The target was rubrerythrin from Caudoviricetes.

Target sequence, possibly a single domain of the protein: MEIFKTLLDQVDDEICGAKEYAELALSLKDDSPQLSSMYNDLSKQEYSHIQILHSHLLKVYESLGEQTDIVQNLFDWQNKKLIDGAAHVKTLIDMYK

Starting antibody Fv, with VH and VL each numbered sequentially: VH: QVQLQESGPGLVKPSETLSLTCTVSGSFLDNFNDHWVRQPPGKGLEGLGVIDDTGKTTYNSALMSRVTISKDNSKSQVSLKMSSLTAADTAVYYCAREEPPLQEFVWGQGTTVTVSS VL: DIQMTQSPSSLSASLGDRVTISCSASQGVSNRLNWYQQKPDGTVKLLIYYGRNKASGVPSRFSGSGSGTDYTLTISSLQPEDIATYYCQQSLTRPPTFGGGTKLEIK

Predicted structure:
């Protein structure tokens, strides 16, 4: 259970970091192209960290066996928030073109 | 945008081995879980197997004696081999990649394989 | 492997109708249940993940429900673009397995 919460927090932290980098890349595109490119690269790397950590979050959750409906619904709600956050980051990265 | 493209022969003979390759592009990581799925004419989707990020394979139990999935991460390629083909193996063959965090399938276009004399 | 059974195998409905499609697993899948839409051109898109959550960009008329072995996809008001074949898929155990599909047509 403690490692599950650690992974959940880490996925959220990576989402926040990736979003910040993707936003900086977009805002600097015209004024500082080299810094903009660097932040775009960082945002892509942080997005890959989201994917890795989240896949392991799911593996750890599945290893806990069957859960009560209440616990399952809480996980589904938390997981949807992570998925929506990651989708937002992906959109920002795709906008960089 | 992750894109997958299947390649291989469209026509093969019974008893031969089918060999298909899936090339993945536009991905941030080369080590996602990759699947092969087929759809016979007028029928539903049938999963053939998956190869995970560590290279471990898990196959459809009805087909596992005939199916081998492998990957070459340096070329971003996933391969399917299926031995002892019969006419029942005629289908559209898709590769698909699980994209975290949803583990949603990102599908290739599919390639038609006809098993006929 | 977990067997997935869909009903009905085909369905004909009028525009604006409420449509319900059922999916039953041979053992509990703990909400690891996806719904996919396959358009007539063969393209496949995710509609519902983890039994009840709409994927990004999916219209509000689509909903998923159920638990354990029994799951349902509902279209609250059928639209012309909903002509497709719908598949459930369990993702609890590998290999993931699909239901037989439900072909949806407009009367």
């Amino acid at each position: 259970m403690e490692i599950f919460k650690t992974l959940l927090d880490q996925v959220d932290d990576e989402i926040c970091g990736a979003k910040e980098y993707a936003e900086l890349a977009l805002s600097l595109k015209d004024d500082s192209p080299q810094l903009s490119s660097m932040y775009n690269d960082l945002s892509k790397q942080e997005y890959s960290h989201i994917q890795i950590l989240h896949s392991h979050l799911l593996k750890v959750y599945e290893s806990l066996g069957e859960q009560t409906d209440i616990v399952q619904n809480l996980f589904d709600w938390q997981n949807k928030k992570l998925i929506d956050g990651a989708a937002h980051v992906k959109t920002l990265i795709d906008m960089y073109k | 945008q992750v894109q997958l493209q299947e390649s291989g022969p469209g026509l093969v003979k019974p008893s031969e081995t089918l060999s298909l390759t899936c090339t993945v592009s536009g991905s941030f990581l080369d080590n996602f879980n990759d699947h092969w799925v087929r759809q016979p004419p007028g029928k539903g989707l049938e999963g053939l197997g998956v190869i995970d990020d560590t290279g471990k394979t898990t196959y459809n139990s009805a087909l596992m004696s005939r199916v081998t999935i492998s990957k070459d991460n340096s070329k971003s390629q996933v391969s399917l081999k299926m031995s002892s083909l019969t006419a029942a193996d005629t289908a559209v063959y898709y590769c698909a990649r699980e994209e975290p965090p949803l583990q949603e399938f990102v599908w290739g276009q599919g390639t038609t394989v006809t098993v006929s004399s | 492997d977990i067997q997935m059974t869909q009903s009905p195998s085909s369905l004909s409905a009028s525009l604006g109708d409420r449509v319900t499609i059922s999916c039953s697993a041979s053992q509990g899948v703990s909400n690891r249940l996806n719904w996919y839409q396959q358009k007539p051109d063969g393209t496949v898109k995710l509609l519902i993940y983890y039994g009840r959550n709409k994927a990004s960009g999916v219209p509000s008329r689509f909903s998923g429900s159920g638990s354990g072995t029994d799951y349902t996809l509902t279209i609250s008001s059928l639209q012309p673009e909903d002509i497709a074949t719908y598949y459930c898929q369990q993702s609890l155990t590998r290999p993931p397995t699909f239901g037989g599909g439900t072909k949806l047509e407009i009367k």

All structures and changes in binding described here were predicted by computation, and none was checked by measurement.

Round 1 changed VH Pro101 to Phe in CDR-H3, where the proline lay against target His54, Ile83 and Ala86. Affinity was expected to stay about level with that of the starting design, which remained the reference. The variant could not be placed on the target with confidence, so the contacts of the ring were unknown.

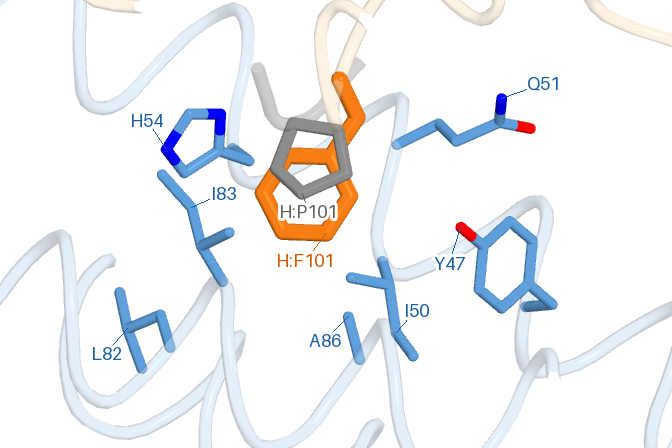
VH Pro101 to Phe near target Tyr47, His54, Ile83 and Ala86, with the old side chain in gray, the new one in orange and target residues in blue. The close-ups each come from a single predicted structure, whose polar contacts are dashed; the description keeps to bonds found in a majority of the models.

In round 2, the same proline, with the same three partners, was replaced by a charged residue: VH Pro101 to Arg. This mutation was expected to reduce affinity and was dropped. The pose was again uncertain, although a charge may have been costly to bury among largely nonpolar neighbours.

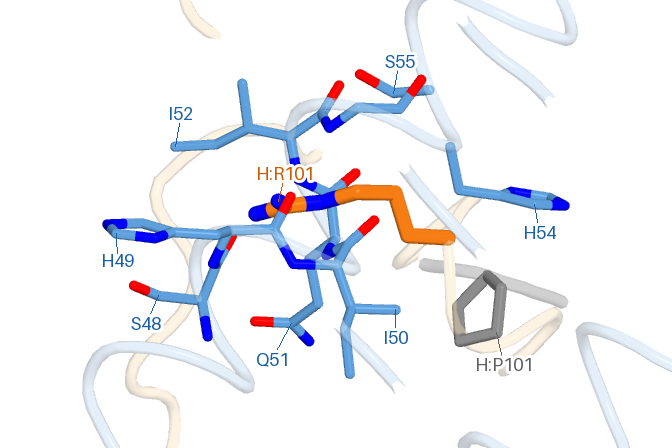
VH Pro101 to Arg, laid onto the earlier design's pose, near target Ile50, Gln51 and His54.

Round 3 tested VH Gln103 to Ile, at a CDR-H3 residue that only grazed target Leu58. No appreciable change in affinity was expected, and the glutamine stayed. No reliable pose emerged to show whether isoleucine reached the target.

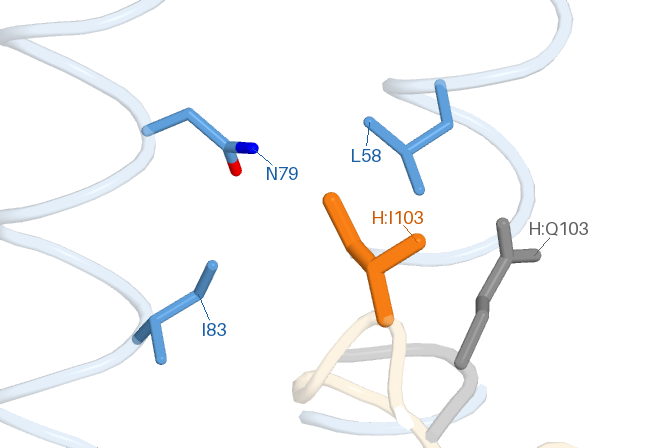
VH Gln103 to Ile, with target Leu58, Asn79 and Ile83.

Round 4 combined VH Pro101 to Leu, VH Phe105 to Val and VL Ser30 to Arg. The proline rested on target His54, Ile83 and Ala86, Phe105 in CDR-H3 had no lasting contact, and Ser30 in CDR-L1 brushed target Gln72. Together the mutations were expected to enhance affinity greatly, and this design became the reference.

The antibody shifted on the target. VH Leu101 packed against target Tyr47, Ile50, Gln51, His54 and Ala86, VL Arg30 hydrogen bonded to the backbone of target Glu62, and VH Val105 made no stable contact. In CDR-H1, VH Leu29 moved from target Ser48 and Ile52 to Tyr47, VH Phe32 left target Gln51, and VH Asn31 gained hydrogen bonds with target Ser48 and Gln51. Leucine plausibly filled the space between helices better than proline, but the gain could not be assigned to any one mutation.

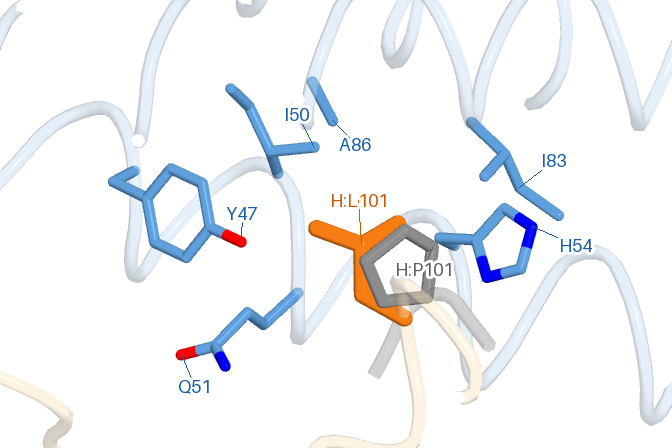
VH Pro101 to Leu, with target Tyr47, Ile50, Gln51, His54, Ile83 and Ala86.

VH Asp53 to Ser followed in round 5. This CDR-H2 aspartate had paired with target Lys59 in the starting design but had no steady partner in the reference. The expected affinity was essentially unchanged, and the mutation was not kept. Serine also stayed clear of the target, which probably explained the indifference, although a few contacts were lost elsewhere.

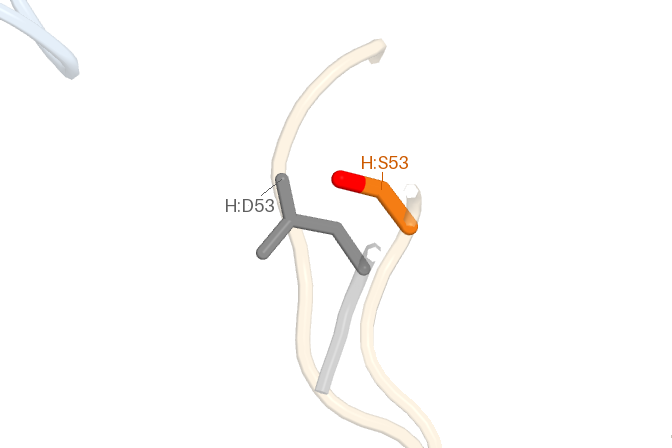
VH Asp53 to Ser, with no target residue close enough to be drawn.

Round 6 introduced VH Phe28 to Met in CDR-H1, where the ring packed against target Lys44, Tyr47, Lys90 and Ile93. A reduction in affinity was expected, so phenylalanine was retained. Methionine made only glancing contact with target Lys44, Ile93 and Asp94, and the salt bridge from VH Glu99 to target Lys90 disappeared. A flat, rigid ring seemed to cover the tyrosine and the nonpolar stems of the lysines better than a flexible chain.

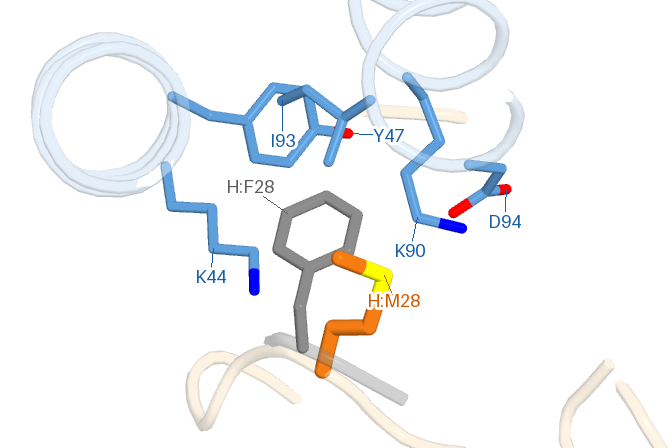
VH Phe28 to Met, with target Lys44, Tyr47, Lys90, Ile93 and Asp94.

The mutation in round 7, VL Leu92 to Met, fell on a CDR-L3 residue with no persistent target contact. It was expected to leave affinity much as it was, and the reference stood. VL Tyr49 lost its packing on target Ile83, but the methionine itself found no partner, suggesting that this position contributed little directly.

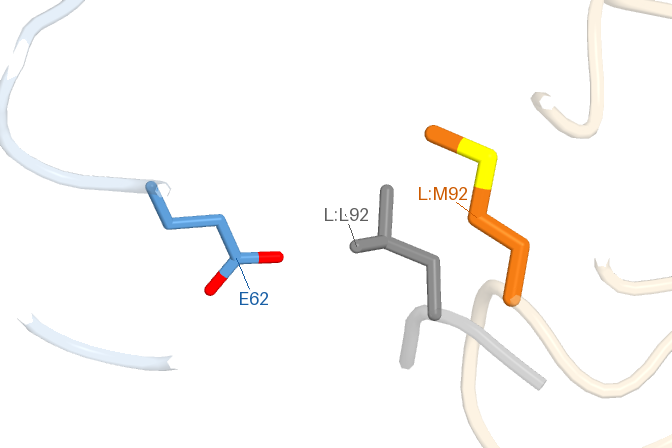
VL Leu92 to Met, with target Glu62.

In round 8, VL Arg52 to Gln altered a CDR-L2 residue that formed a salt bridge with target Asp76. The variant was expected to have reduced affinity and was set aside. Glutamine made no steady contact. VL Arg32 took over the bridge to Asp76, while VH Glu99 lost its hold on target Tyr47 and VH Asn31 its bond to target Ser48. The cost may therefore have come from this wider rearrangement, or from having less positive charge near an acidic surface.

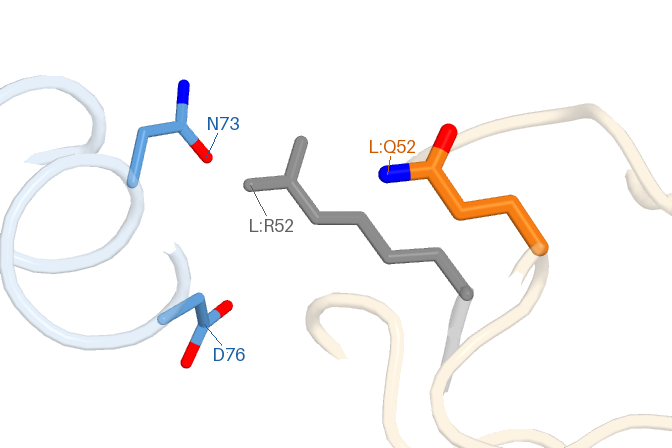
VL Arg52 to Gln, with target Asn73 and Asp76.

Round 9 made the mutation VH Leu101 to Tyr, replacing the side chain seated among target Tyr47, Ile50, Gln51, His54 and Ala86. Affinity was expected to fall sharply, and leucine was kept. As with phenylalanine and arginine at this position, no dependable pose was obtained. The site may have been too confined for such large side chains.

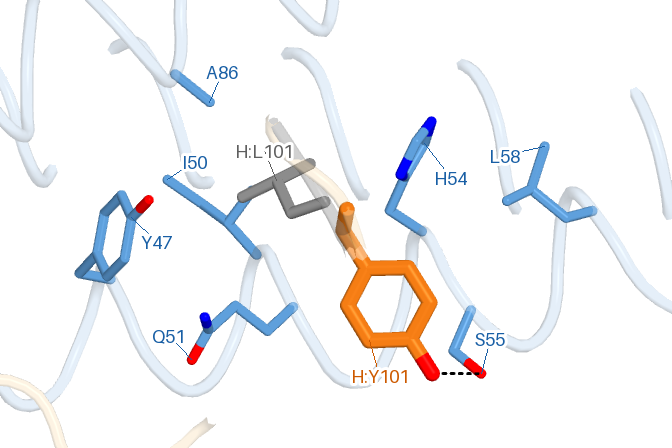
VH Leu101 to Tyr, with target Tyr47, Ile50, Gln51, His54 and Ala86.

Round 10 brought together VH Phe28 to Met, VH Leu102 to Arg and VL Tyr49 to Trp. Phe28 covered target Lys44, Tyr47, Lys90 and Ile93, Leu102 in CDR-H3 lay on target Ala86, Ala87 and Lys90, and the framework residue Tyr49 rested on target Ile83. The set was expected to reduce affinity greatly and was discarded. The pose was too uncertain to yield contacts. Met28 had already been unfavorable alone, and an arginine near target Lys90 or a bulkier ring on Ile83 could have added to the penalty, but neither was tested separately.

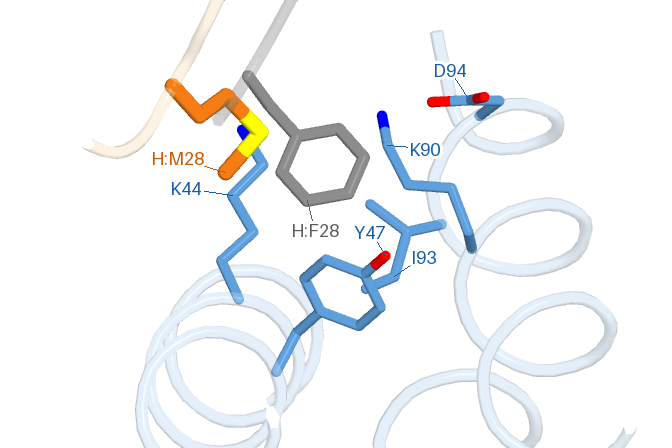
VH Phe28 to Met, with target Lys44, Tyr47, Lys90, Ile93 and Asp94.

Round 11 exchanged isomers, VH Leu101 to Ile, at the site lined by target Tyr47, Ile50, Gln51, His54 and Ala86. This was expected to reduce affinity, leaving the reference in place. Isoleucine kept only His54 and Ala86, and both VH Glu99 and VH Glu104 lost their salt bridges to target Lys90. New contacts, including VH Gln103 on target Ile83, apparently did not compensate. Isoleucine branches closer to the backbone than leucine, which probably prevented it from filling the site in the same way.

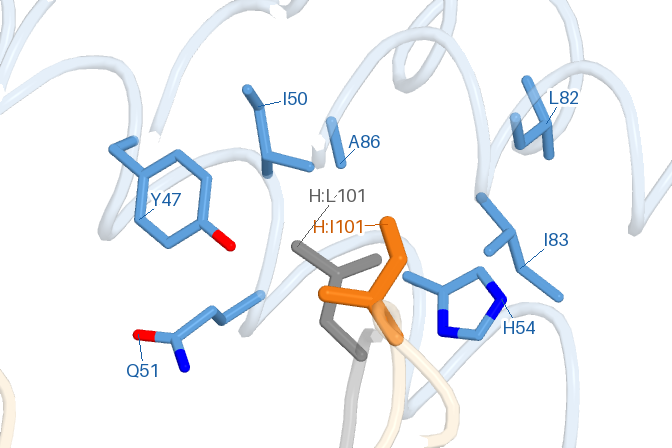
VH Leu101 to Ile, with target Tyr47, Ile50, Gln51, His54 and Ala86.

Round 12 applied the same exchange one residue along, VH Leu102 to Ile, where leucine touched target Ala86, Ala87 and Lys90. Here the mutation was expected to enhance affinity, and it was carried forward in a new reference. Isoleucine packed on the two alanines alone. VL Arg30 switched its hydrogen bond from target Glu62 to Gln72, while VL Asn31 and Arg32 engaged target Asp76 in place of VL Arg52. The local contacts did not explain the gain, though a more compact side chain on the shallow alanine surface may have let VL settle differently.

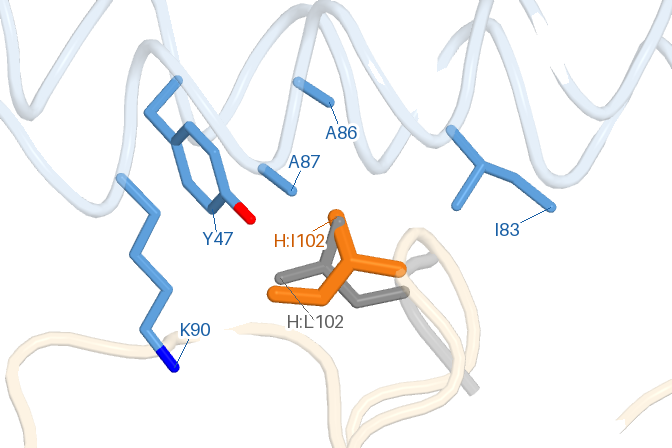
VH Leu102 to Ile, with target Ile83, Ala86, Ala87 and Lys90.

In round 13, VH Leu29 to Asn changed a CDR-H1 residue that leaned on target Tyr47. Enhanced affinity was expected, and the variant became the reference. Asparagine hydrogen bonded to target Ser48 and Gln51, while the bond from VL Asn31 to target Asp76 was lost. An amide, able both to donate and to accept hydrogen bonds, probably matched this polar stretch of helix better than a hydrocarbon.

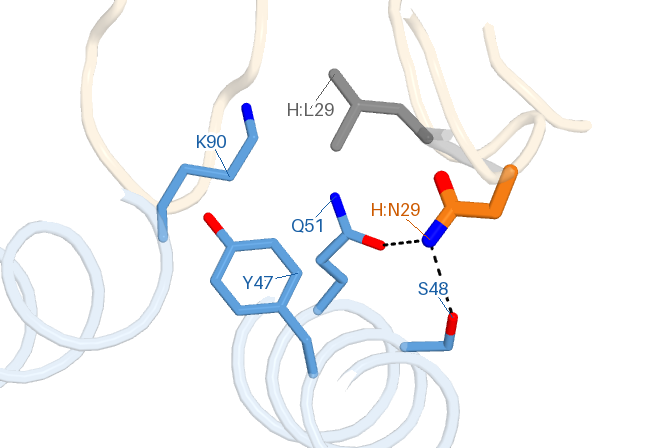
VH Leu29 to Asn, with target Tyr47, Ser48 and Gln51.

Round 14 joined VH Leu101 to Val, VH Ile102 to Leu and VL Tyr49 to Phe. Leu101 contacted target Tyr47, Ile50, Gln51, His54 and Ala86, Ile102 the target's Ala86 and Ala87, and Tyr49 its Ile83. A large reduction in affinity was expected, and none of the three was adopted. Valine no longer reached Tyr47 or Ala86, Leu102 regained Lys90, and Phe49 scarcely met Ile83. VH Glu99 also lost its bridge to target Lys90. Underfilling at position 101 and the reversal of round 12 were both plausible causes, but their shares, and that of Phe49, could not be separated.

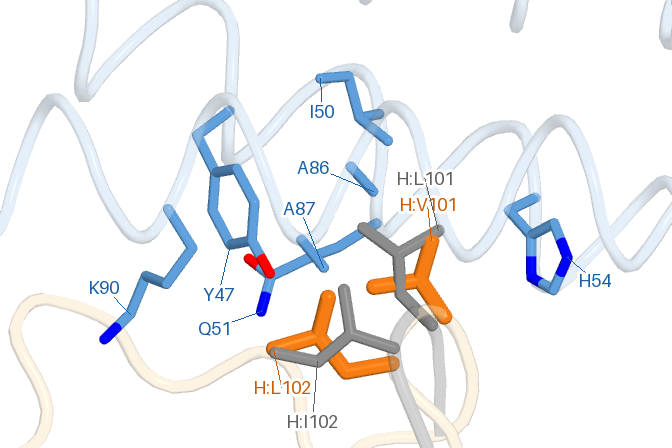
VH Leu101 to Val and VH Ile102 to Leu, with target Tyr47, Ile50, Gln51, His54, Ala86, Ala87 and Lys90.

Round 15 examined VL Arg32 to Tyr in CDR-L1, where the arginine formed a salt bridge with target Asp76. The mutation was expected to reduce affinity and was not retained. Tyrosine hydrogen bonded to target Glu62 instead, and this neutral contact was probably a poor trade for the charge pair.

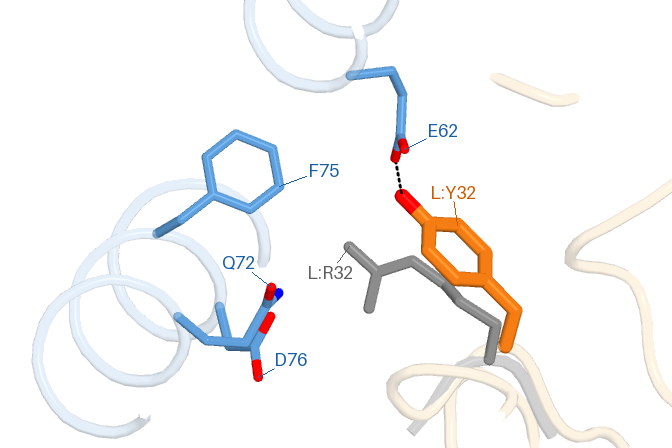
VL Arg32 to Tyr, with target Glu62, Gln72, Phe75 and Asp76.

The best design overall was that of round 13, carrying VH Leu29 to Asn, Pro101 to Leu, Leu102 to Ile and Phe105 to Val, together with VL Ser30 to Arg. Its interface was modelled with confidence, and its affinity was expected to be greatly enhanced over that of the starting design.

Its sequence was: VH: QVQLQESGPGLVKPSETLSLTCTVSGSFNDNFNDHWVRQPPGKGLEGLGVIDDTGKTTYNSALMSRVTISKDNSKSQVSLKMSSLTAADTAVYYCAREEPLIQEVVWGQGTTVTVSS VL: DIQMTQSPSSLSASLGDRVTISCSASQGVRNRLNWYQQKPDGTVKLLIYYGRNKASGVPSRFSGSGSGTDYTLTISSLQPEDIATYYCQQSLTRPPTFGGGTKLEIK

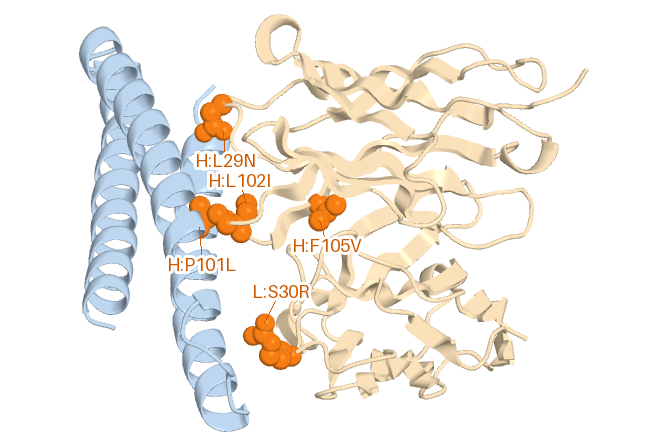
The whole final complex, with the target in pale blue, the binder in pale orange and side chains that differ from the start as orange spheres.

Taken together, the predictions favored a closely fitted hydrophobic centre. Leucine at VH 101 best suited the site formed by target Tyr47, Ile50, Gln51, His54 and Ala86, and isoleucine at VH 102 suited the adjacent Ala86 and Ala87. An aromatic ring at VH 28 covered target Lys44, Tyr47, Lys90 and Ile93, while VL Tyr49 lay on target Ile83.

Around this centre, the favored design matched polarity and charge. The amides of VH Asn29 and Asn31 met target Gln51, with Asn29 also bonding to Ser48. VH Glu99 bonded to target Tyr47 and Gln51 and, with VH Glu104, paired with target Lys90, while VL Arg30 and Arg32 faced the acidic Glu62 and Asp76. The predictions argued against aromatic, positively charged or β-branched residues in place of VH Leu101, against methionine at VH 28, and against removing the positive charge at VL 32 or, in the design where it was tested, VL 52. The single mutations at VH 53 and VL 92, which lacked steady contacts, brought no expected gain.